Editing an antibody Fv against a cyclase

The target is a cyclase from the Terrabacteria group: MATMFVKHTVNDYASWKRVYDDFAQYRKENGVTGASVHRDAADPNTLVVTHQFGSLSQAQAFANSEELKSTMEKAGVSGPPEIWFTEDVESTPY

The starting Fv, with its heavy (HC) and light (LC) chains each numbered sequentially: VH: QVQLVQSGAEVKKPGASVKVSCKAFGYTFTNHTIHWVRQAPGQGLEWVGWIHMNVDLTNYAQKFQGRVTMTRDTSISTAYMELSRLRSDDTAVYYCARYVYGFGAFDIWGQGTMVTVSS VL: DIQMTQSPSSVSASVGDRVTIACRASESIRKYLNWYQQRPGKAPQLLIYAASNLQSGVPSRFSGSGSGTDFTLTINSLQPEDFATYYCQQNYGWSGTFGGGTKLEIK

Predicted structure:
Amino acid sequence: MATMFVKHTVNDYASWKRVYDDFAQYRKENGVTGASVHRDAADPNTLVVTHQFGSLSQAQAFANSEELKSTMEKAGVSGPPEIWFTEDVESTPY
Amino acid sequence: QVQLVQSGAEVKKPGASVKVSCKAFGYTFTNHTIHWVRQAPGQGLEWVGWIHMNVDLTNYAQKFQGRVTMTRDTSISTAYMELSRLRSDDTAVYYCARYVYGFGAFDIWGQGTMVTVSS
Amino acid sequence: DIQMTQSPSSVSASVGDRVTIACRASESIRKYLNWYQQRPGKAPQLLIYAASNLQSGVPSRFSGSGSGTDFTLTINSLQPEDFATYYCQQNYGWSGTFGGGTKLEIK
Repeated sequence: MATMFVKHTVNDYASWKRVYDDFAQYRKENGVTGASVHRDAADPNTLVVTHQFGSLSQAQAFANSEELKSTMEKAGVSGPPEIWFTEDVESTPY
Repeated sequence: QVQLVQSGAEVKKPGASVKVSCKAFGYTFTNHTIHWVRQAPGQGLEWVGWIHMNVDLTNYAQKFQGRVTMTRDTSISTAYMELSRLRSDDTAVYYCARYVYGFGAFDIWGQGTMVTVSS
Repeated sequence: DIQMTQSPSSVSASVGDRVTIACRASESIRKYLNWYQQRPGKAPQLLIYAASNLQSGVPSRFSGSGSGTDFTLTINSLQPEDFATYYCQQNYGWSGTFGGGTKLEIK
């Protein structure tokens, strides 16, 4: 299992969220098995978004897709996004 | 020591292409976007574009669309900018710069590469 | 692309003076505005990021302020090494456009 992390600032959260939510079916069809959205506590227009995948190669293919690029532009992402990948080790509910 | 070292000066004729290299030292190359900025003699700074190091993502200033290509080779920590169909008004010093996420700014600059386009 | 208008284009001042440089964005860029110093023949150097944060090693006589569309760089008690060209730069959109520059010359 792999996770793609994206950190970026957005022009307007409500506008970004609308575009993000409209992209949900594309995420499901392209290997995303879970997602989370986090707003930076000090700057709420800076977001951290996670997408889980079955494999690292699926995560990389999604990140390189033209659909994601055009969606980020449409959603009002400001500045170059920070993007990195991890292999999942554990997740512990308490 | 953190630094960016660029390739040497180039002299080109109109219509040619130029490819400038920018080699990074002293930091994890893939943790930062590389931007390219040019400065014509006696003029101000002009943003050309940026290239992402982890994904196939670039963004170019509109005036350079179709003439600029930015690439990278992460195995040697090097970014490249190629400008084609050169004109005399492309004569400038071309800088690469390291973008710092969070700051949103260029904290380390290359020394610059003079590109002269003359007939 | 977001346009950045910088004024004045040049200023003459003496050592010890206070100088203010203005930068205006064509649309709101919130606080995503940087200031750079460029000495003749050298690459630019970062002074201030996110409108008001001093880069490490920058003297406290430099300060930045503003948000939205209007921004200011202030240099208190000018020193001989401060005579250079100053640029603002936006980092709000995917572009990184610069202002036209302000040349600070010794009087």

Every statement about binding here comes from a prediction, with structures and outcomes alike computed rather than measured.

Q: What happens with alanine in place of HC His52 and glutamine in place of LC Gly93?

A: The variant scores far below the starting design, which remains the baseline. HC His52 in CDR-H2 hydrogen-bonds to the backbone of target Pro81 and packs against Ile83, while LC Gly93 in CDR-L3 bonds backbone to backbone with target Gly79. The variant cannot be placed reliably, so disruption of these bonds is only an inference.

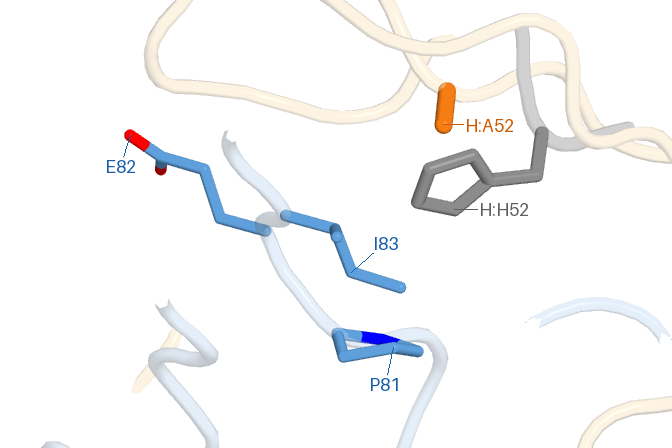
Alanine (orange) in place of HC His52 (gray), with target Pro81, Glu82 and Ile83 in blue. In every panel, a dashed line is a polar contact in that particular model; the description keeps to bonds found in a majority of the models.

Q: How about valine in place of HC Tyr101, with lysine in place of both LC Tyr32 and LC Tyr92?

A: This greatly outperforms the baseline in silico and replaces it. In CDR-H3, valine gives up target Pro80, keeps Pro81 and Glu82, reaches Lys7 and His8, and bonds to Glu82 through its backbone. LC residue 32 moves from target Thr9 to a hydrogen bond with Ser78, and LC Lys92 touches target Asn11 without tyrosine's bond. HC Asn31 gains a backbone bond with target Ile83, suggesting that shedding bulky rings allows a closer fit.

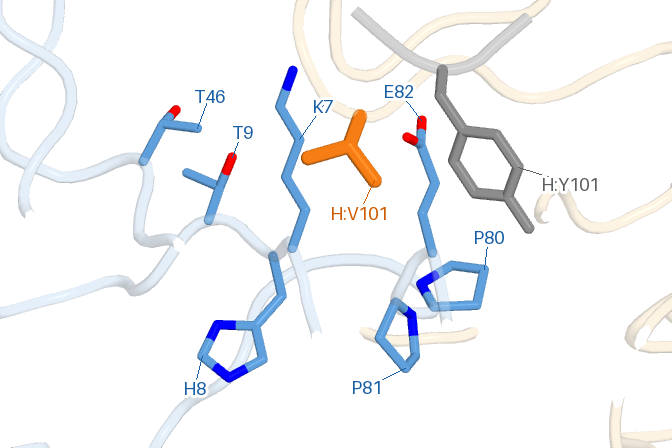
Valine in place of HC Tyr101, near target Lys7, His8 and Pro80 to Glu82.

Q: What follows from isoleucine in place of HC Val55 and lysine in place of LC Arg30?

A: The variant scores about level with the baseline, which stays. Isoleucine adds target Ala63 to valine's contacts with Ile83 and Phe85, and lysine repeats arginine's bond to the target Asn11 backbone. HC Thr58 loses its bond to target Lys69, perhaps offsetting the extra packing.

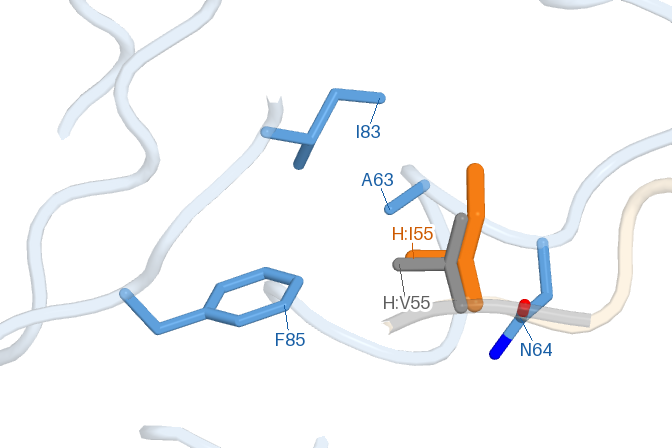
Isoleucine in place of HC Val55, near target Ala63, Ile83 and Phe85.

Q: What about glutamate in place of HC Val55 and histidine in place of LC Gly93?

A: In silico this underperforms by a wide margin and is dropped. No dependable binding arrangement emerges. Glutamate would put a charge against hydrophobic target Ile83 and Phe85, and histidine may crowd the backbone pairing with target Gly79. Either could be responsible.

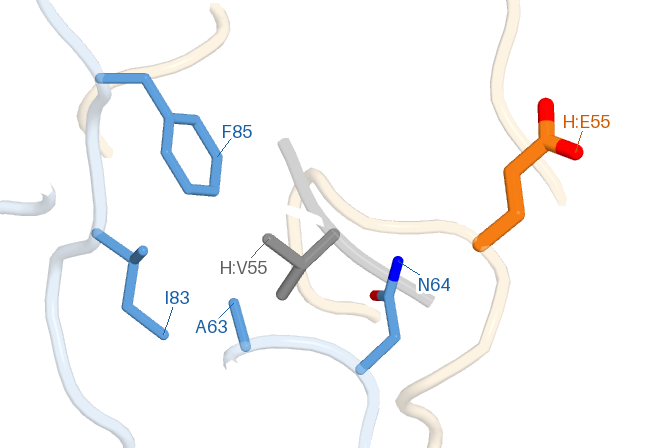
Glutamate in place of HC Val55, laid onto the baseline's pose near target Ile83 and Phe85.

Q: How does the design fare with methionine in place of HC Leu57 and phenylalanine in place of LC Trp94?

A: It scores above the baseline, and both edits carry forward. Methionine lies against target Lys69, as leucine does. Phenylalanine gives up the bond to the target Val77 backbone and trades Pro81 for Pro80, but still covers helix residues Lys69, Met72 and Glu73. The smaller ring may help other residues settle: HC Tyr99 gains a bond to target Ser78, and LC Lys92 one to target Asn11.

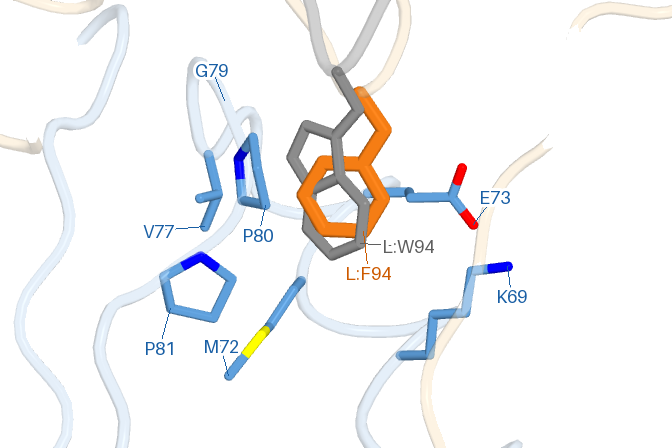
Phenylalanine in place of LC Trp94, near target Lys69, Met72, Glu73, Val77 and Pro80.

Q: What do leucine in place of HC Thr58 and histidine in place of LC Asn91 do?

A: They score much like the baseline and are not kept. HC residue 58 bonds to target Lys69 through its backbone, so leucine serves too. Histidine, like asparagine, only grazes the target loop at Ser78 and Gly79. Bonds from HC Tyr99 and LC Gly93 to that loop disappear, while HC Met57 reaches target Pro81.

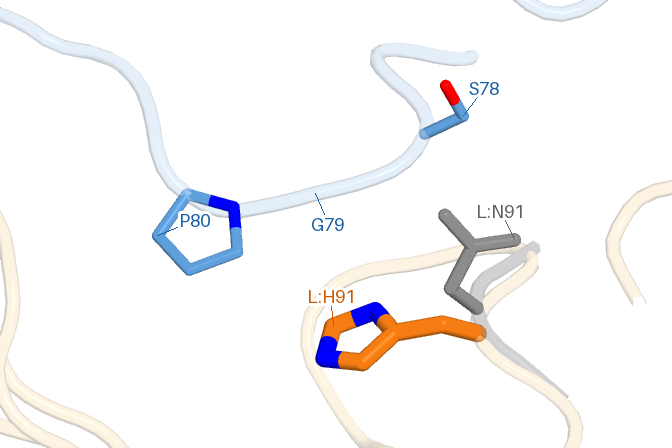
Histidine in place of LC Asn91, near target Ser78, Gly79 and Pro80.

Q: And tryptophan in place of HC Tyr99, again with histidine in place of LC Asn91?

A: The result is roughly a tie, so the baseline stands. Tryptophan keeps the packing against target Gly79 and Pro80 but lacks tyrosine's bond to the Ser78 backbone. LC Lys32 also loses its bond to target Ser78. Histidine now bonds to target Ser78 and Gly79, which may compensate.

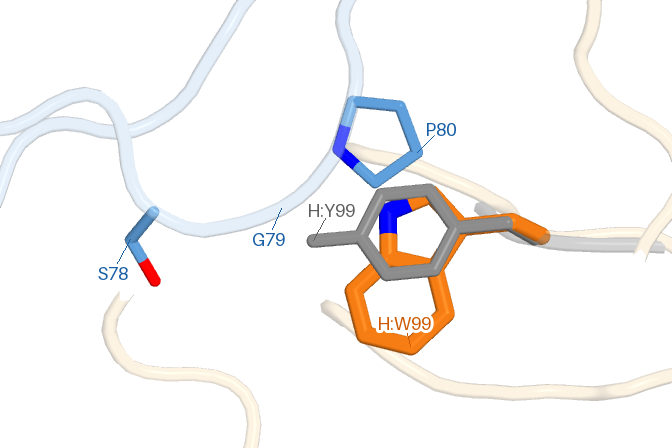
Tryptophan in place of HC Tyr99, near target Ser78, Gly79 and Pro80.

Q: What comes of tyrosine in place of HC Thr33, glutamine in place of HC Val101 and leucine in place of LC Arg30?

A: The variant scores far below the baseline and is discarded. Tyrosine and glutamine bond to the target backbone at Pro81 and Pro80, respectively, but glutamine loses valine's contacts with Lys7 and His8, and leucine hardly reaches Asn11. The backbone bond between HC Asn31 and target Ile83 also goes. Added bulk around the prolines may displace CDR-H1.

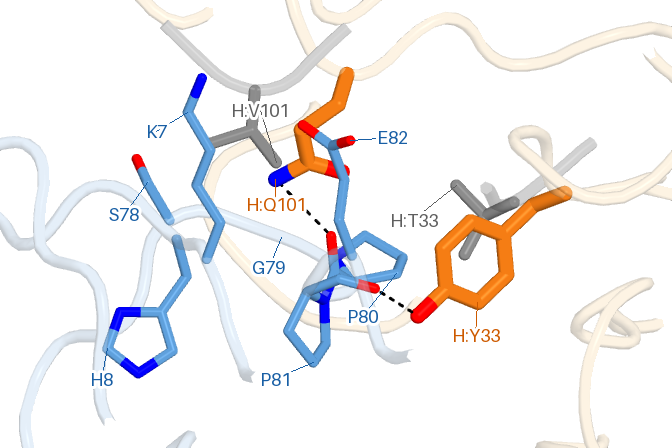
Glutamine in place of HC Val101 and tyrosine in place of HC Thr33, near target Lys7, His8, Pro80 and Pro81.

Q: How about glycine in place of HC His32 with tryptophan in place of HC Tyr99?

A: This pair outperforms in silico and sets the new baseline. Glycine gives up most of histidine's contact with target Glu82, and tryptophan again covers Gly79 and Pro80 without bonding to Ser78. The contacts do not explain the gain.

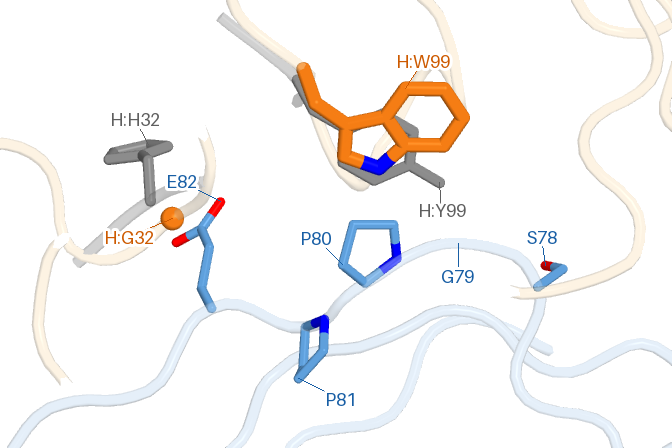
Tryptophan in place of HC Tyr99 and glycine in place of HC His32, near target Ser78 to Glu82.

Q: What happens with valine in place of HC Met57 and serine in place of LC Gly93?

A: The variant scores below the baseline and is set aside. Valine keeps target Lys69 and adds Asn64, but serine loses glycine's backbone bond with target Gly79. Even a small side chain may disturb this close approach, though its effect is not isolated.

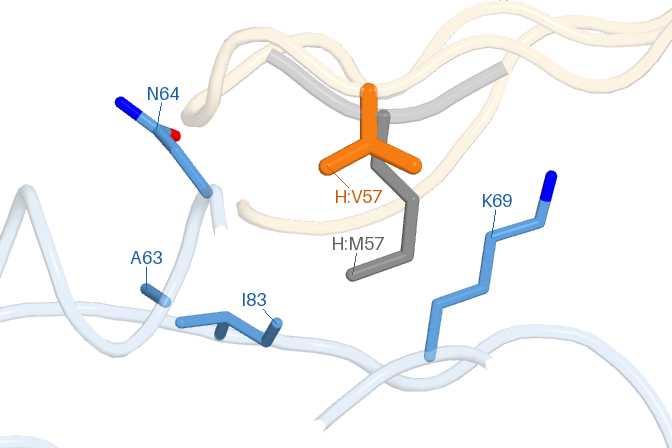
Valine in place of HC Met57, near target Asn64 and Lys69.

Q: What about serine in place of HC Asn59 and lysine in place of LC Arg30?

A: Little changes in silico, and the baseline holds. The shorter serine loses asparagine's bond and packing with target Lys69. Lysine exchanges arginine's packing against target Asn11 for a bond to its backbone, possibly balancing that loss.

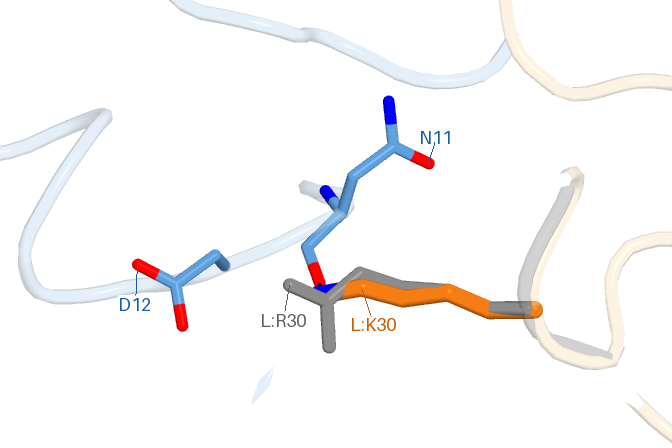
Lysine in place of LC Arg30, near target Asn11 and Asp12.

Q: How do leucine in place of HC Val55 and glutamine in place of HC Asp56 fare?

A: They underperform in silico and are left out. Leucine adds target Ala63 and Asn64 to valine's contacts, while glutamine keeps the backbone bond to Asn64 but loses aspartate's additional one. HC His52 stops packing against target Ile83 and HC Asn59 leaves target Lys69, so the longer side chains may shift CDR-H2.

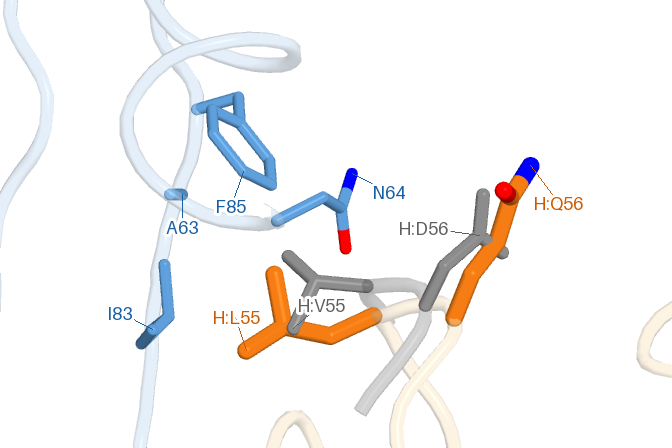
Leucine in place of HC Val55 and glutamine in place of HC Asp56, near target Ala63, Asn64, Ile83 and Phe85.

Q: What follows from leucine in place of LC Asn91 and isoleucine in place of LC Phe94?

A: This scores far below the baseline, which is retained. Phenylalanine spans the target's helix and loop, from Lys69 to Pro81, whereas isoleucine merely brushes Val77 and Gly79. Leucine makes no lasting contact where asparagine has only a faint one. The missing aromatic surface is the likelier cause.

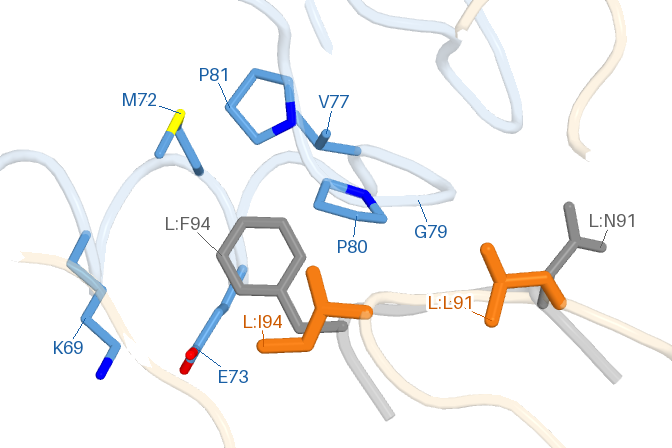
Isoleucine in place of LC Phe94 and leucine in place of LC Asn91, near target Met72, Val77 and Gly79.

Q: And histidine in place of HC Thr33 with methionine in place of HC Asp56?

A: The variant underperforms heavily in silico and is not adopted. Histidine stays against target Pro80 and adds bonds to the Pro80 and Pro81 backbone, while methionine loses aspartate's side-chain bond to target Asn64. That loss, or crowding by the ring, may outweigh the new bonds.

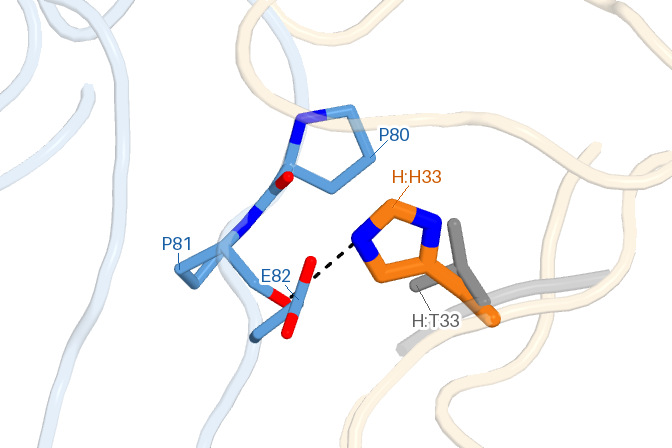
Histidine in place of HC Thr33, near target Pro80, Pro81 and Glu82.

Q: What do isoleucine in place of HC Thr33 and tryptophan in place of LC Phe94 do?

A: Together they score far below the baseline, so neither stays. Isoleucine still meets target Pro80, but HC His35 no longer does. Tryptophan regains its bond to target Val77, yet it and HC Asn59 both lose target Lys69. Larger residues may fit poorly around the proline loop.

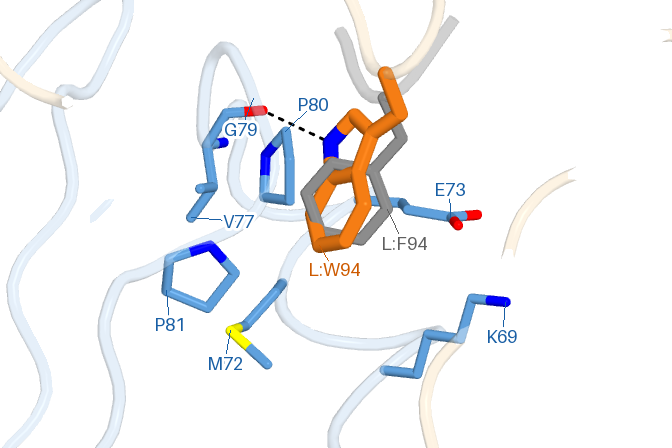
Tryptophan in place of LC Phe94, near target Lys69, Met72, Val77 and Pro80.

Q: What comes of isoleucine in place of LC Arg30 and phenylalanine in place of LC Gly96?

A: The variant scores above the baseline and takes its place. Isoleucine preserves the packing against target Asn11, and phenylalanine reaches target Gly79, plausibly filling space that glycine leaves empty. LC Asn91 gains a backbone bond to target Ser78 as LC Lys32 loses its bond there.

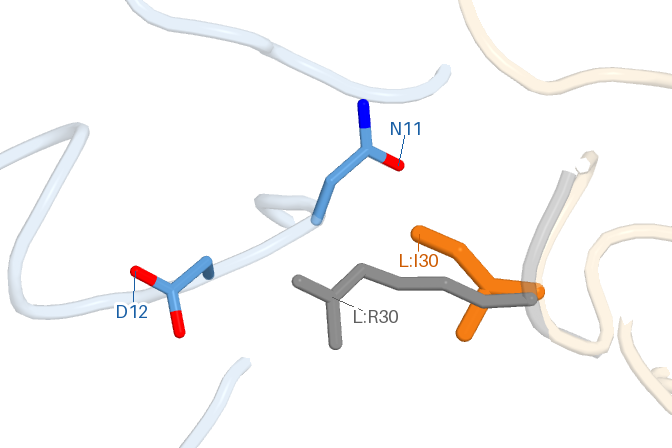
Isoleucine in place of LC Arg30, near target Asn11 and Asp12.

This last variant is the best overall and scores far above the starting design: VH: QVQLVQSGAEVKKPGASVKVSCKAFGYTFTNGTIHWVRQAPGQGLEWVGWIHMNVDMTNYAQKFQGRVTMTRDTSISTAYMELSRLRSDDTAVYYCARWVVGFGAFDIWGQGTMVTVSS VL: DIQMTQSPSSVSASVGDRVTIACRASESIIKKLNWYQQRPGKAPQLLIYAASNLQSGVPSRFSGSGSGTDFTLTINSLQPEDFATYYCQQNKGFSFTFGGGTKLEIK

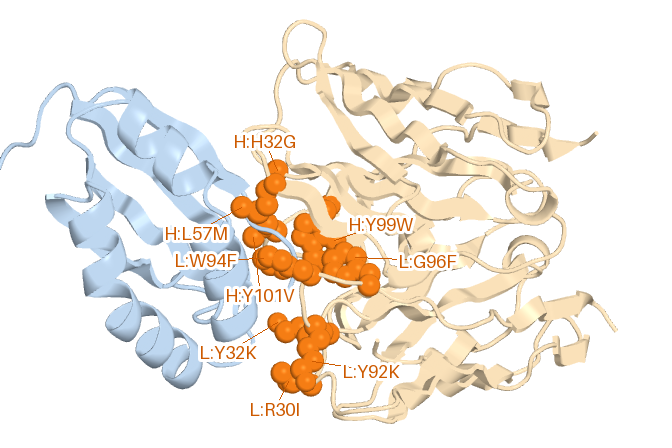
The final complex, with the target pale blue, the binder pale orange and side chains that differ from the start as orange spheres.

The confidently modelled interface centres on the target loop from Ser78 to Pro81. The predictions favor aromatic rings around its glycine and prolines: HC Trp50, HC Trp99, LC Phe96 and LC Phe94, which also covers the helix. HC Asn31, His52 and Asn54 bond to the target backbone at Pro81 and Ile83, while compact, hydrophobic HC Val55 and Val101 lie against the strands. HC Asp56 bonds to target Asn64, and HC Met57 rests against target Lys69. Near target Asn11, LC Lys32 and Lys92 accompany a large gain, and LC position 30 accepts arginine, lysine or isoleucine.

The predictions disfavor replacing LC Gly93 or HC Asp56, enlarging HC Thr33, removing the ring at HC His52 or LC Phe94, and putting a negative charge at HC position 55. Each caution is inferred from combined edits, but together they suggest that a close fit around the proline loop matters more than extra hydrogen bonds.